Client: Which surface of the target does this minibinder cover?

Consultant: It covers a largely hydrophobic helix face near the N-terminus of a phage protein from Roseospira, along with neighbouring strands and loops.

Client: Here is the target, possibly one domain of that protein: MGWDDVADALAVTCRDHFGRPVTVQTLDPETGAIGAPYEIVAIFDRPAHPVDAGNSVAVSDSRPCLWLRLADCLVEPESGDRITIDGVPWTVAEKVEDGAGNARLYLHEG

And the 64-residue starting binder: MSKKEIEEFLKLLEEFKEEIKDQYYLEIYIDDDGYLIIKLFANKDESPDDPIGEIRINLKNYLN

Consultant: Every structure and outcome we discuss is computed, with no measured affinity behind it.

Client: Binder loop residue Gln23 only grazes target Met1. Should Q23K be avoided?

Consultant: Not necessarily; it's predicted to be neutral. Lysine also just brushes Met1, probably too lightly to matter. The start remains the working design, the base for the next step.

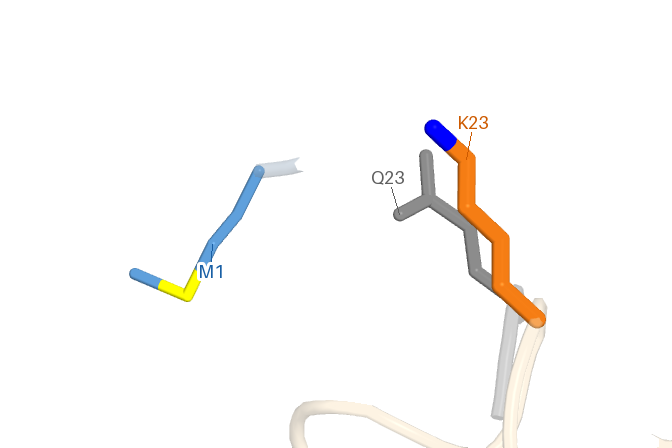
Q23K beside target Met1, with the old side chain gray, the new one orange and target residues blue. Each close-up shows one of several predicted models, with close polar atoms joined by dashes; only those that persist from model to model count as bonds in the text.

Client: Binder loop residue Ala42 has no steady contact. How does A42R look for binding?

Consultant: Promising: predicted binding improves. Arg42 rests against target Trp3, so its greater reach likely helps. Binder Ile20 and Tyr24 also gain contacts, although binder Ile57 leaves target Cys14 and binder Asn61 loses a hydrogen bond. A42R joins the working design.

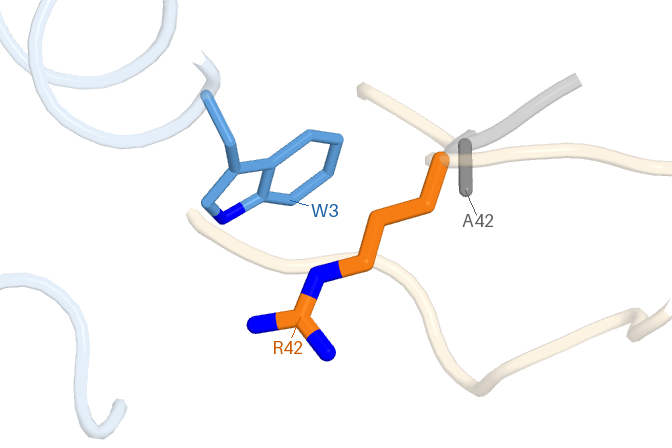
A42R beside target Trp3.

Client: In the binder's first helix, Phe9 lies against target Thr13, Cys14, His17 and Phe18, and Phe16 against target Val6. Could you help me understand how F9M/F16S affects recognition?

Consultant: Predicted recognition suffers badly, and no reliable bound arrangement emerges. Losing aromatic bulk probably undermines the packing between helices, but neither edit can be blamed alone. Both phenylalanines stay.

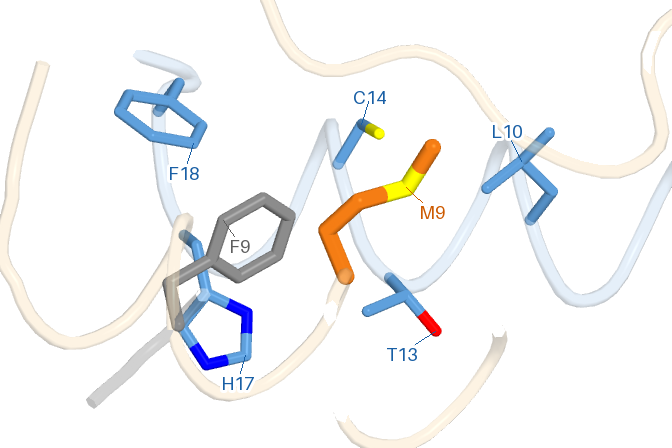
F9M, overlaid on the earlier pose, with target Thr13, Cys14, His17 and Phe18.

Client: Binder loop residue Tyr62 touches target Phe18 and hydrogen-bonds to its backbone. Should Y62F be avoided?

Consultant: Not necessarily; modelled binding is about level. The ring contact survives without the hydroxyl's bond, and binder Asn61 regains its bond to target Arg46. The hydroxyl seems dispensable, but Tyr62 stays.

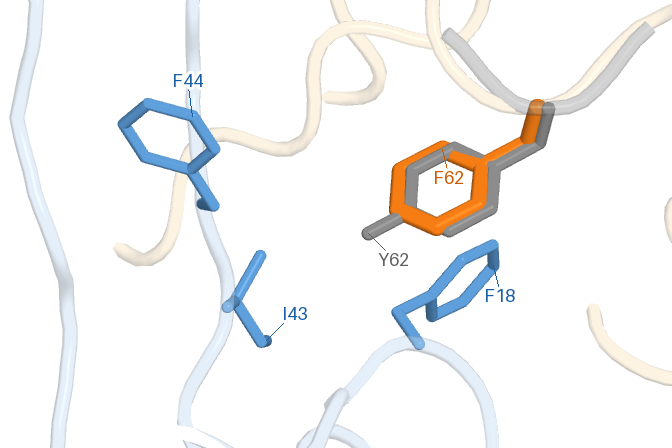
Y62F with target Phe18, Ile43 and Phe44.

Client: How does R42K look, given that binder Arg42 leans on target Trp3?

Consultant: Unremarkable, with expected binding essentially unchanged. Lysine reaches Trp3 too, suggesting either long, positive side chain serves. The working design keeps arginine.

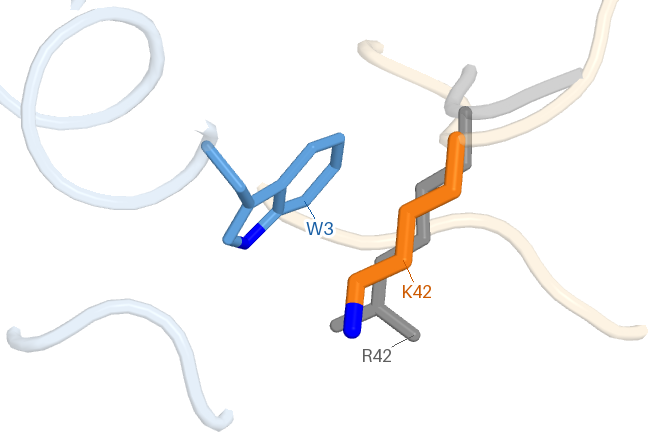
R42K beside target Trp3.

Client: In the binder's loops, Tyr24 contacts target Gly2, Trp3 and Val6 and bonds to Trp3's backbone, while Leu59 skims target Phe18. What does Y24V/L59G do to recognition?

Consultant: Computed recognition falls sharply, leaving the binder's placement uncertain. Valine may cover too little of the helix tip, or glycine may loosen its loop; this step cannot separate them. Neither is kept.

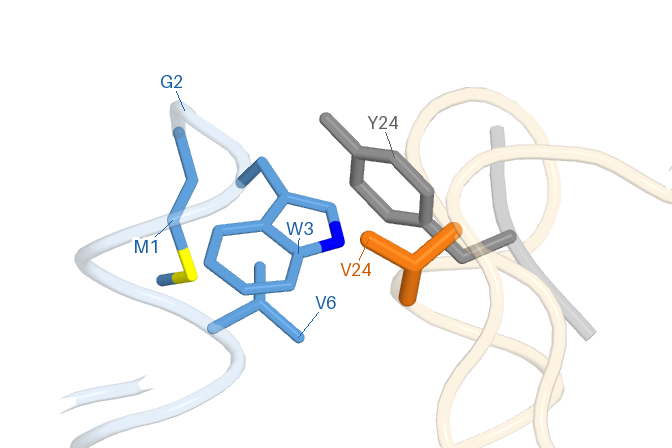
Y24V with target Met1, Gly2, Trp3 and Val6.

Client: Ile38, on the binder's second strand, touches target Leu10. Should I avoid I38M?

Consultant: Not necessarily; the prediction is neutral. Methionine reaches target Cys14 as well as Leu10, and contacts appear elsewhere, yet these bring no clear benefit. Ile38 stays.

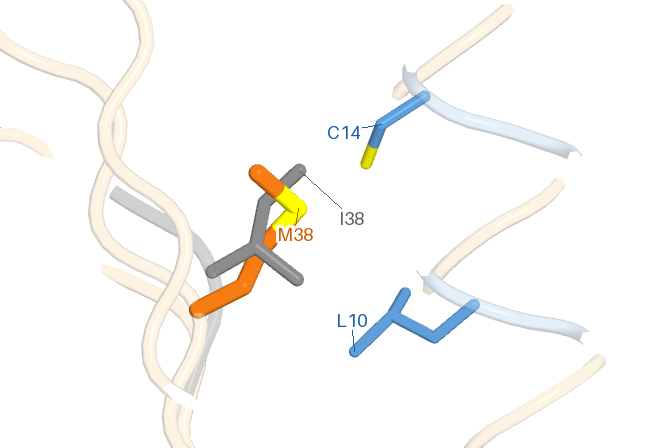
I38M with target Leu10 and Cys14.

Client: Ile52, on the binder's third strand, sits against target Trp3. How does I52D look?

Consultant: Very promising: predicted binding improves greatly. Asp52 still touches Trp3, and its backbone now hydrogen-bonds to the backbones of target Gly99 and Ala100. Binder Phe16, Leu40 and Asn61 gain contacts too. Since backbone bonds don't use the side chain, aspartate may act indirectly, by settling the strand against that loop. I52D is carried forward.

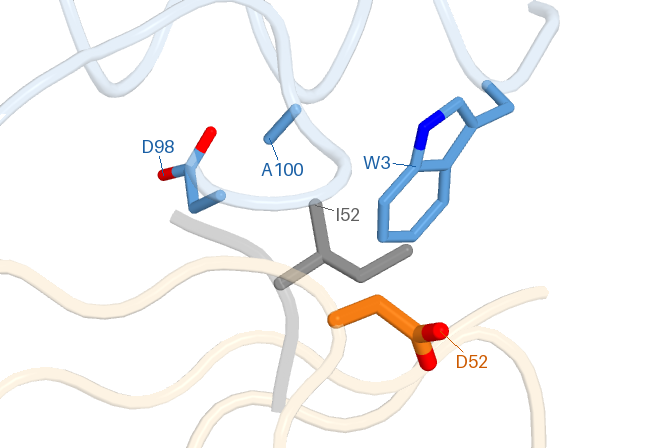
I52D with target Trp3, Asp98 and Ala100.

Client: Leu40, on the binder's second strand, nestles among target Trp3, Val6, Ala7 and Leu10. I wonder how L40F affects recognition.

Consultant: It suffers heavily in the prediction. Phenylalanine meets the same residues, so the contacts don't explain it; perhaps the rigid ring fits poorly. Leu40 stays.

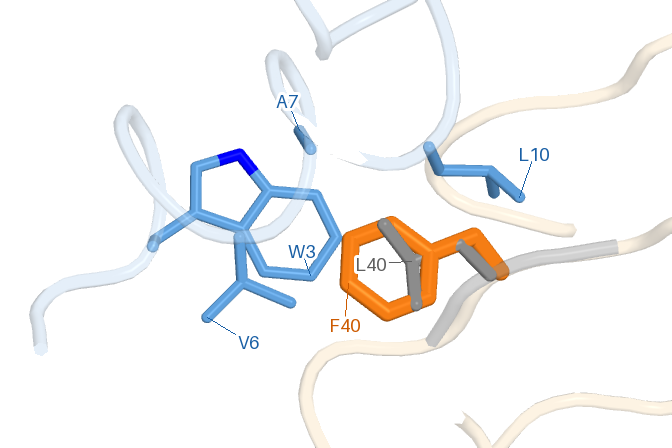
L40F with target Trp3, Val6, Ala7 and Leu10.

Client: Binder strand residue Phe41 hardly reaches target Trp3, while binder Asp52 touches it and bonds to target Gly99 and Ala100. Should F41Q/D52N be avoided?

Consultant: Yes, predicted binding drops. Gln41 remains marginal, while Asn52 switches to touching target Val96 and bonding to target Arg104. Binder Phe16 and Leu40 lose some helix contact. The binder may have shifted, though either edit could be responsible. Both are dropped.

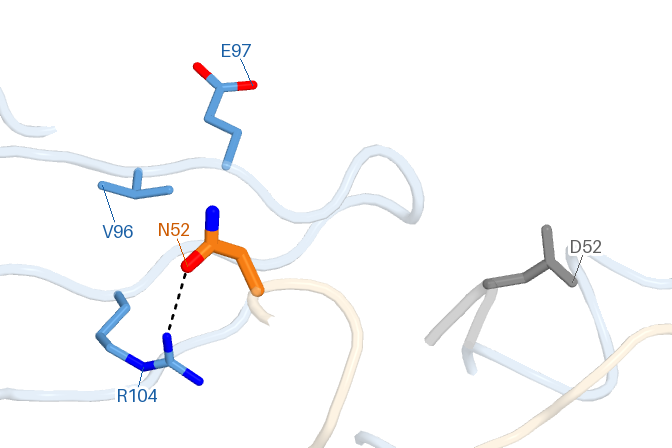
D52N, with the old binder overlaid on the new pose, near target Val96, Glu97 and Arg104.

Client: Binder loop residue Asn61 hydrogen-bonds to the backbone of target Arg46. How does N61R look?

Consultant: Unremarkable; computed binding hardly moves. Arginine loses that bond and sits near the like charge of target Arg20, which suggests a forgiving position. Asn61 stays.

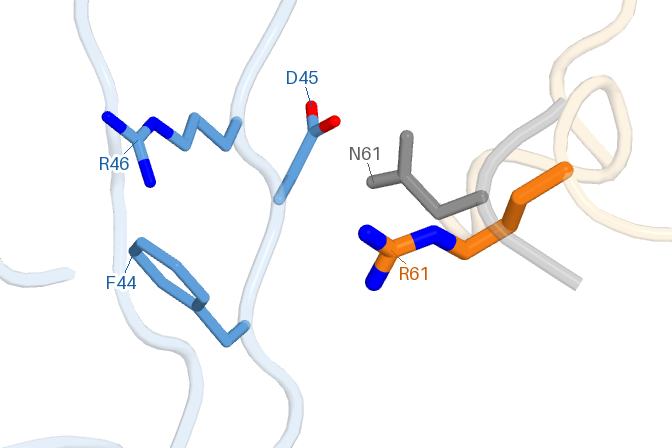
N61R with target Phe44, Asp45 and Arg46.

Client: Binder Leu40 and Arg42 both touch target Trp3, and the leucine also meets Val6, Ala7 and Leu10. Can you explain the effect of L40A/R42L on recognition?

Consultant: Modelled recognition suffers severely, with no dependable docking arrangement. Alanine may leave a hollow and leucine may cover Trp3 less well than arginine, but their shares are unknown. The working design stands.

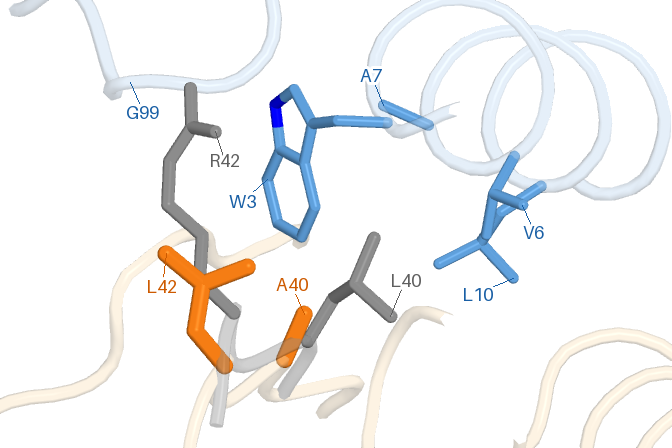
L40A/R42L, overlaid on the earlier pose, with target Trp3, Val6, Ala7 and Leu10.

Client: Binder Asp52 has its contact with target Trp3 and its backbone bonds to Gly99 and Ala100. Should D52Q be avoided?

Consultant: Yes, expected binding drops. Glutamine preserves those interactions, so they alone can't explain aspartate's advantage. Its negative charge or shorter length may matter. Asp52 stays.

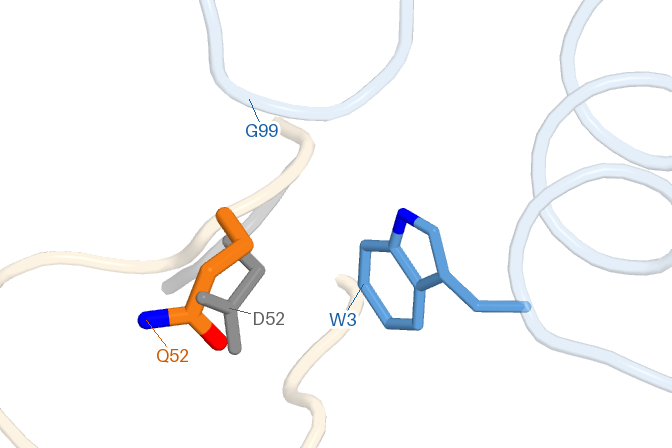
D52Q with target Trp3 and Gly99.

Client: On the binder's third strand, Gly53 grazes target Asp98 and Ala100, and Ile55 contacts target Leu10, Cys14 and Trp67. How does G53V/I55V look?

Consultant: Promising: computed binding improves. Val53 lightly brushes a wider patch, including target Ala7, Trp67 and Asn102, while Val55 retains Cys14 and Trp67. Binder Glu54 gains a backbone hydrogen bond to target Arg104, though binder Asp52 loses its bond to Gly99. Valine suits strands, so the pair may seat this one better. Both enter the working design, sharing the credit.

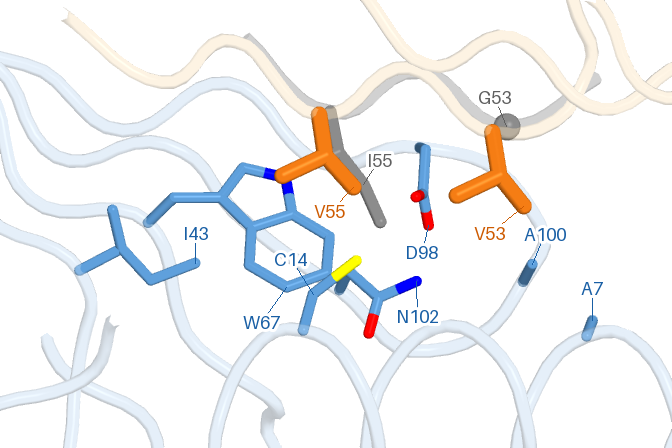
G53V/I55V with target Ala7, Cys14, Trp67, Asp98, Ala100 and Asn102.

Client: Binder Tyr62 still touches target Phe18 and bonds to its backbone. I wonder what Y62E does to recognition.

Consultant: Predicted recognition looks essentially the same. Glutamate touches Phe18 without the bond, so even the ring appears optional. Tyr62 remains.

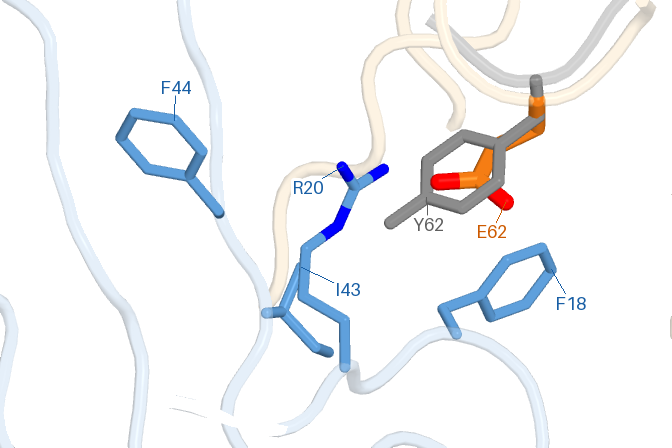
Y62E with target Phe18, Arg20, Ile43 and Phe44.

Client: With the neighbouring strand changed, binder Leu40 still meets target Trp3, Val6, Ala7 and Leu10. Should L40F be avoided in this setting?

Consultant: Yes, modelled binding drops again. The ring has the same partners as leucine, again hinting at a mismatch of shape. Leu40 is retained.

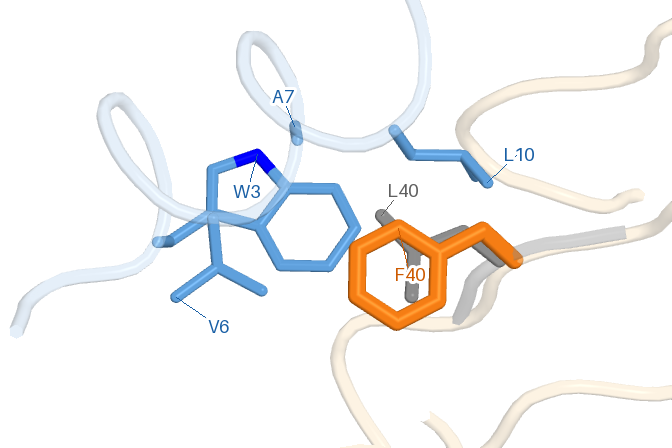
L40F among target Trp3, Val6, Ala7 and Leu10.

Client: Binder Tyr24 covers target Gly2, Trp3 and Val6, bonding to Trp3's backbone. How does Y24F look?

Consultant: Unremarkable, with predicted binding about unchanged. Phenylalanine keeps the packing without the bond, so the ring probably matters more than the hydroxyl. Tyr24 stays.

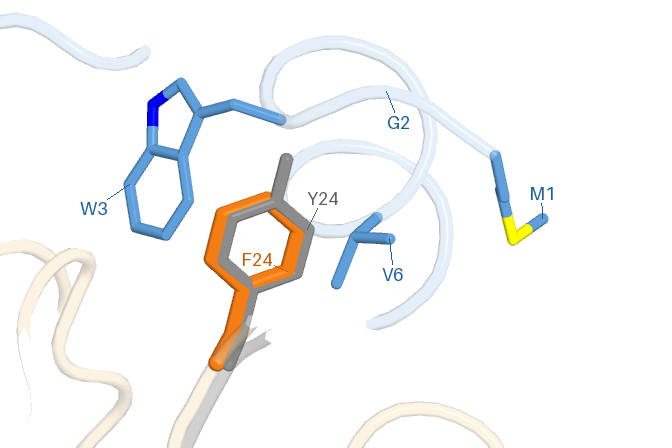
Y24F with target Met1, Gly2, Trp3 and Val6.

Client: Which design comes out best overall?

Consultant: The one carrying A42R/I52D/G53V/I55V, predicted to bind far better than the start, with a confidently modelled interface: MSKKEIEEFLKLLEEFKEEIKDQYYLEIYIDDDGYLIIKLFRNKDESPDDPDVEVRINLKNYLN

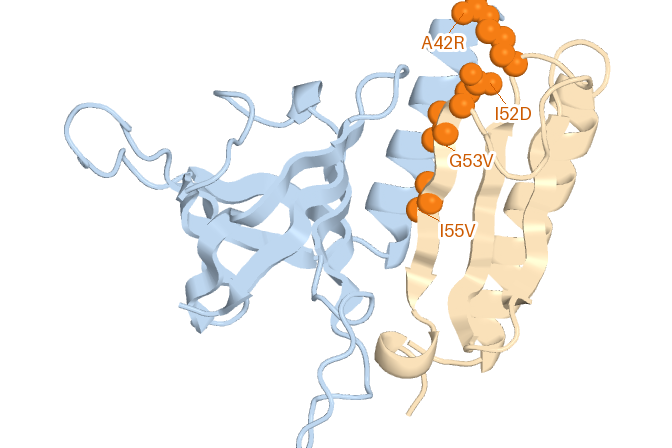
The final complex, with the target pale blue, the binder pale orange and the changed side chains as orange spheres.

Client: So what does this target want from a binder?

Consultant: The predictions favor hydrophobic cover along the target helix from Trp3 to Phe18. On the binder, that means leucine at 40, a long arginine or lysine at 42, and probably aromatic rings at 9, 16 and 24, though those rings are only removed in paired edits. On the binder's third strand, they favor aspartate at 52 and valines together at 53 and 55, near target Trp67.

Binder positions 23, 38, 61 and 62 tolerate the substitutions tried, and the hydroxyls at 24 and 62 look optional. The predictions argue against phenylalanine at 40, glutamine at 52, the F41Q/D52N pair, and paired edits that strip bulk from the side chains facing the target helix.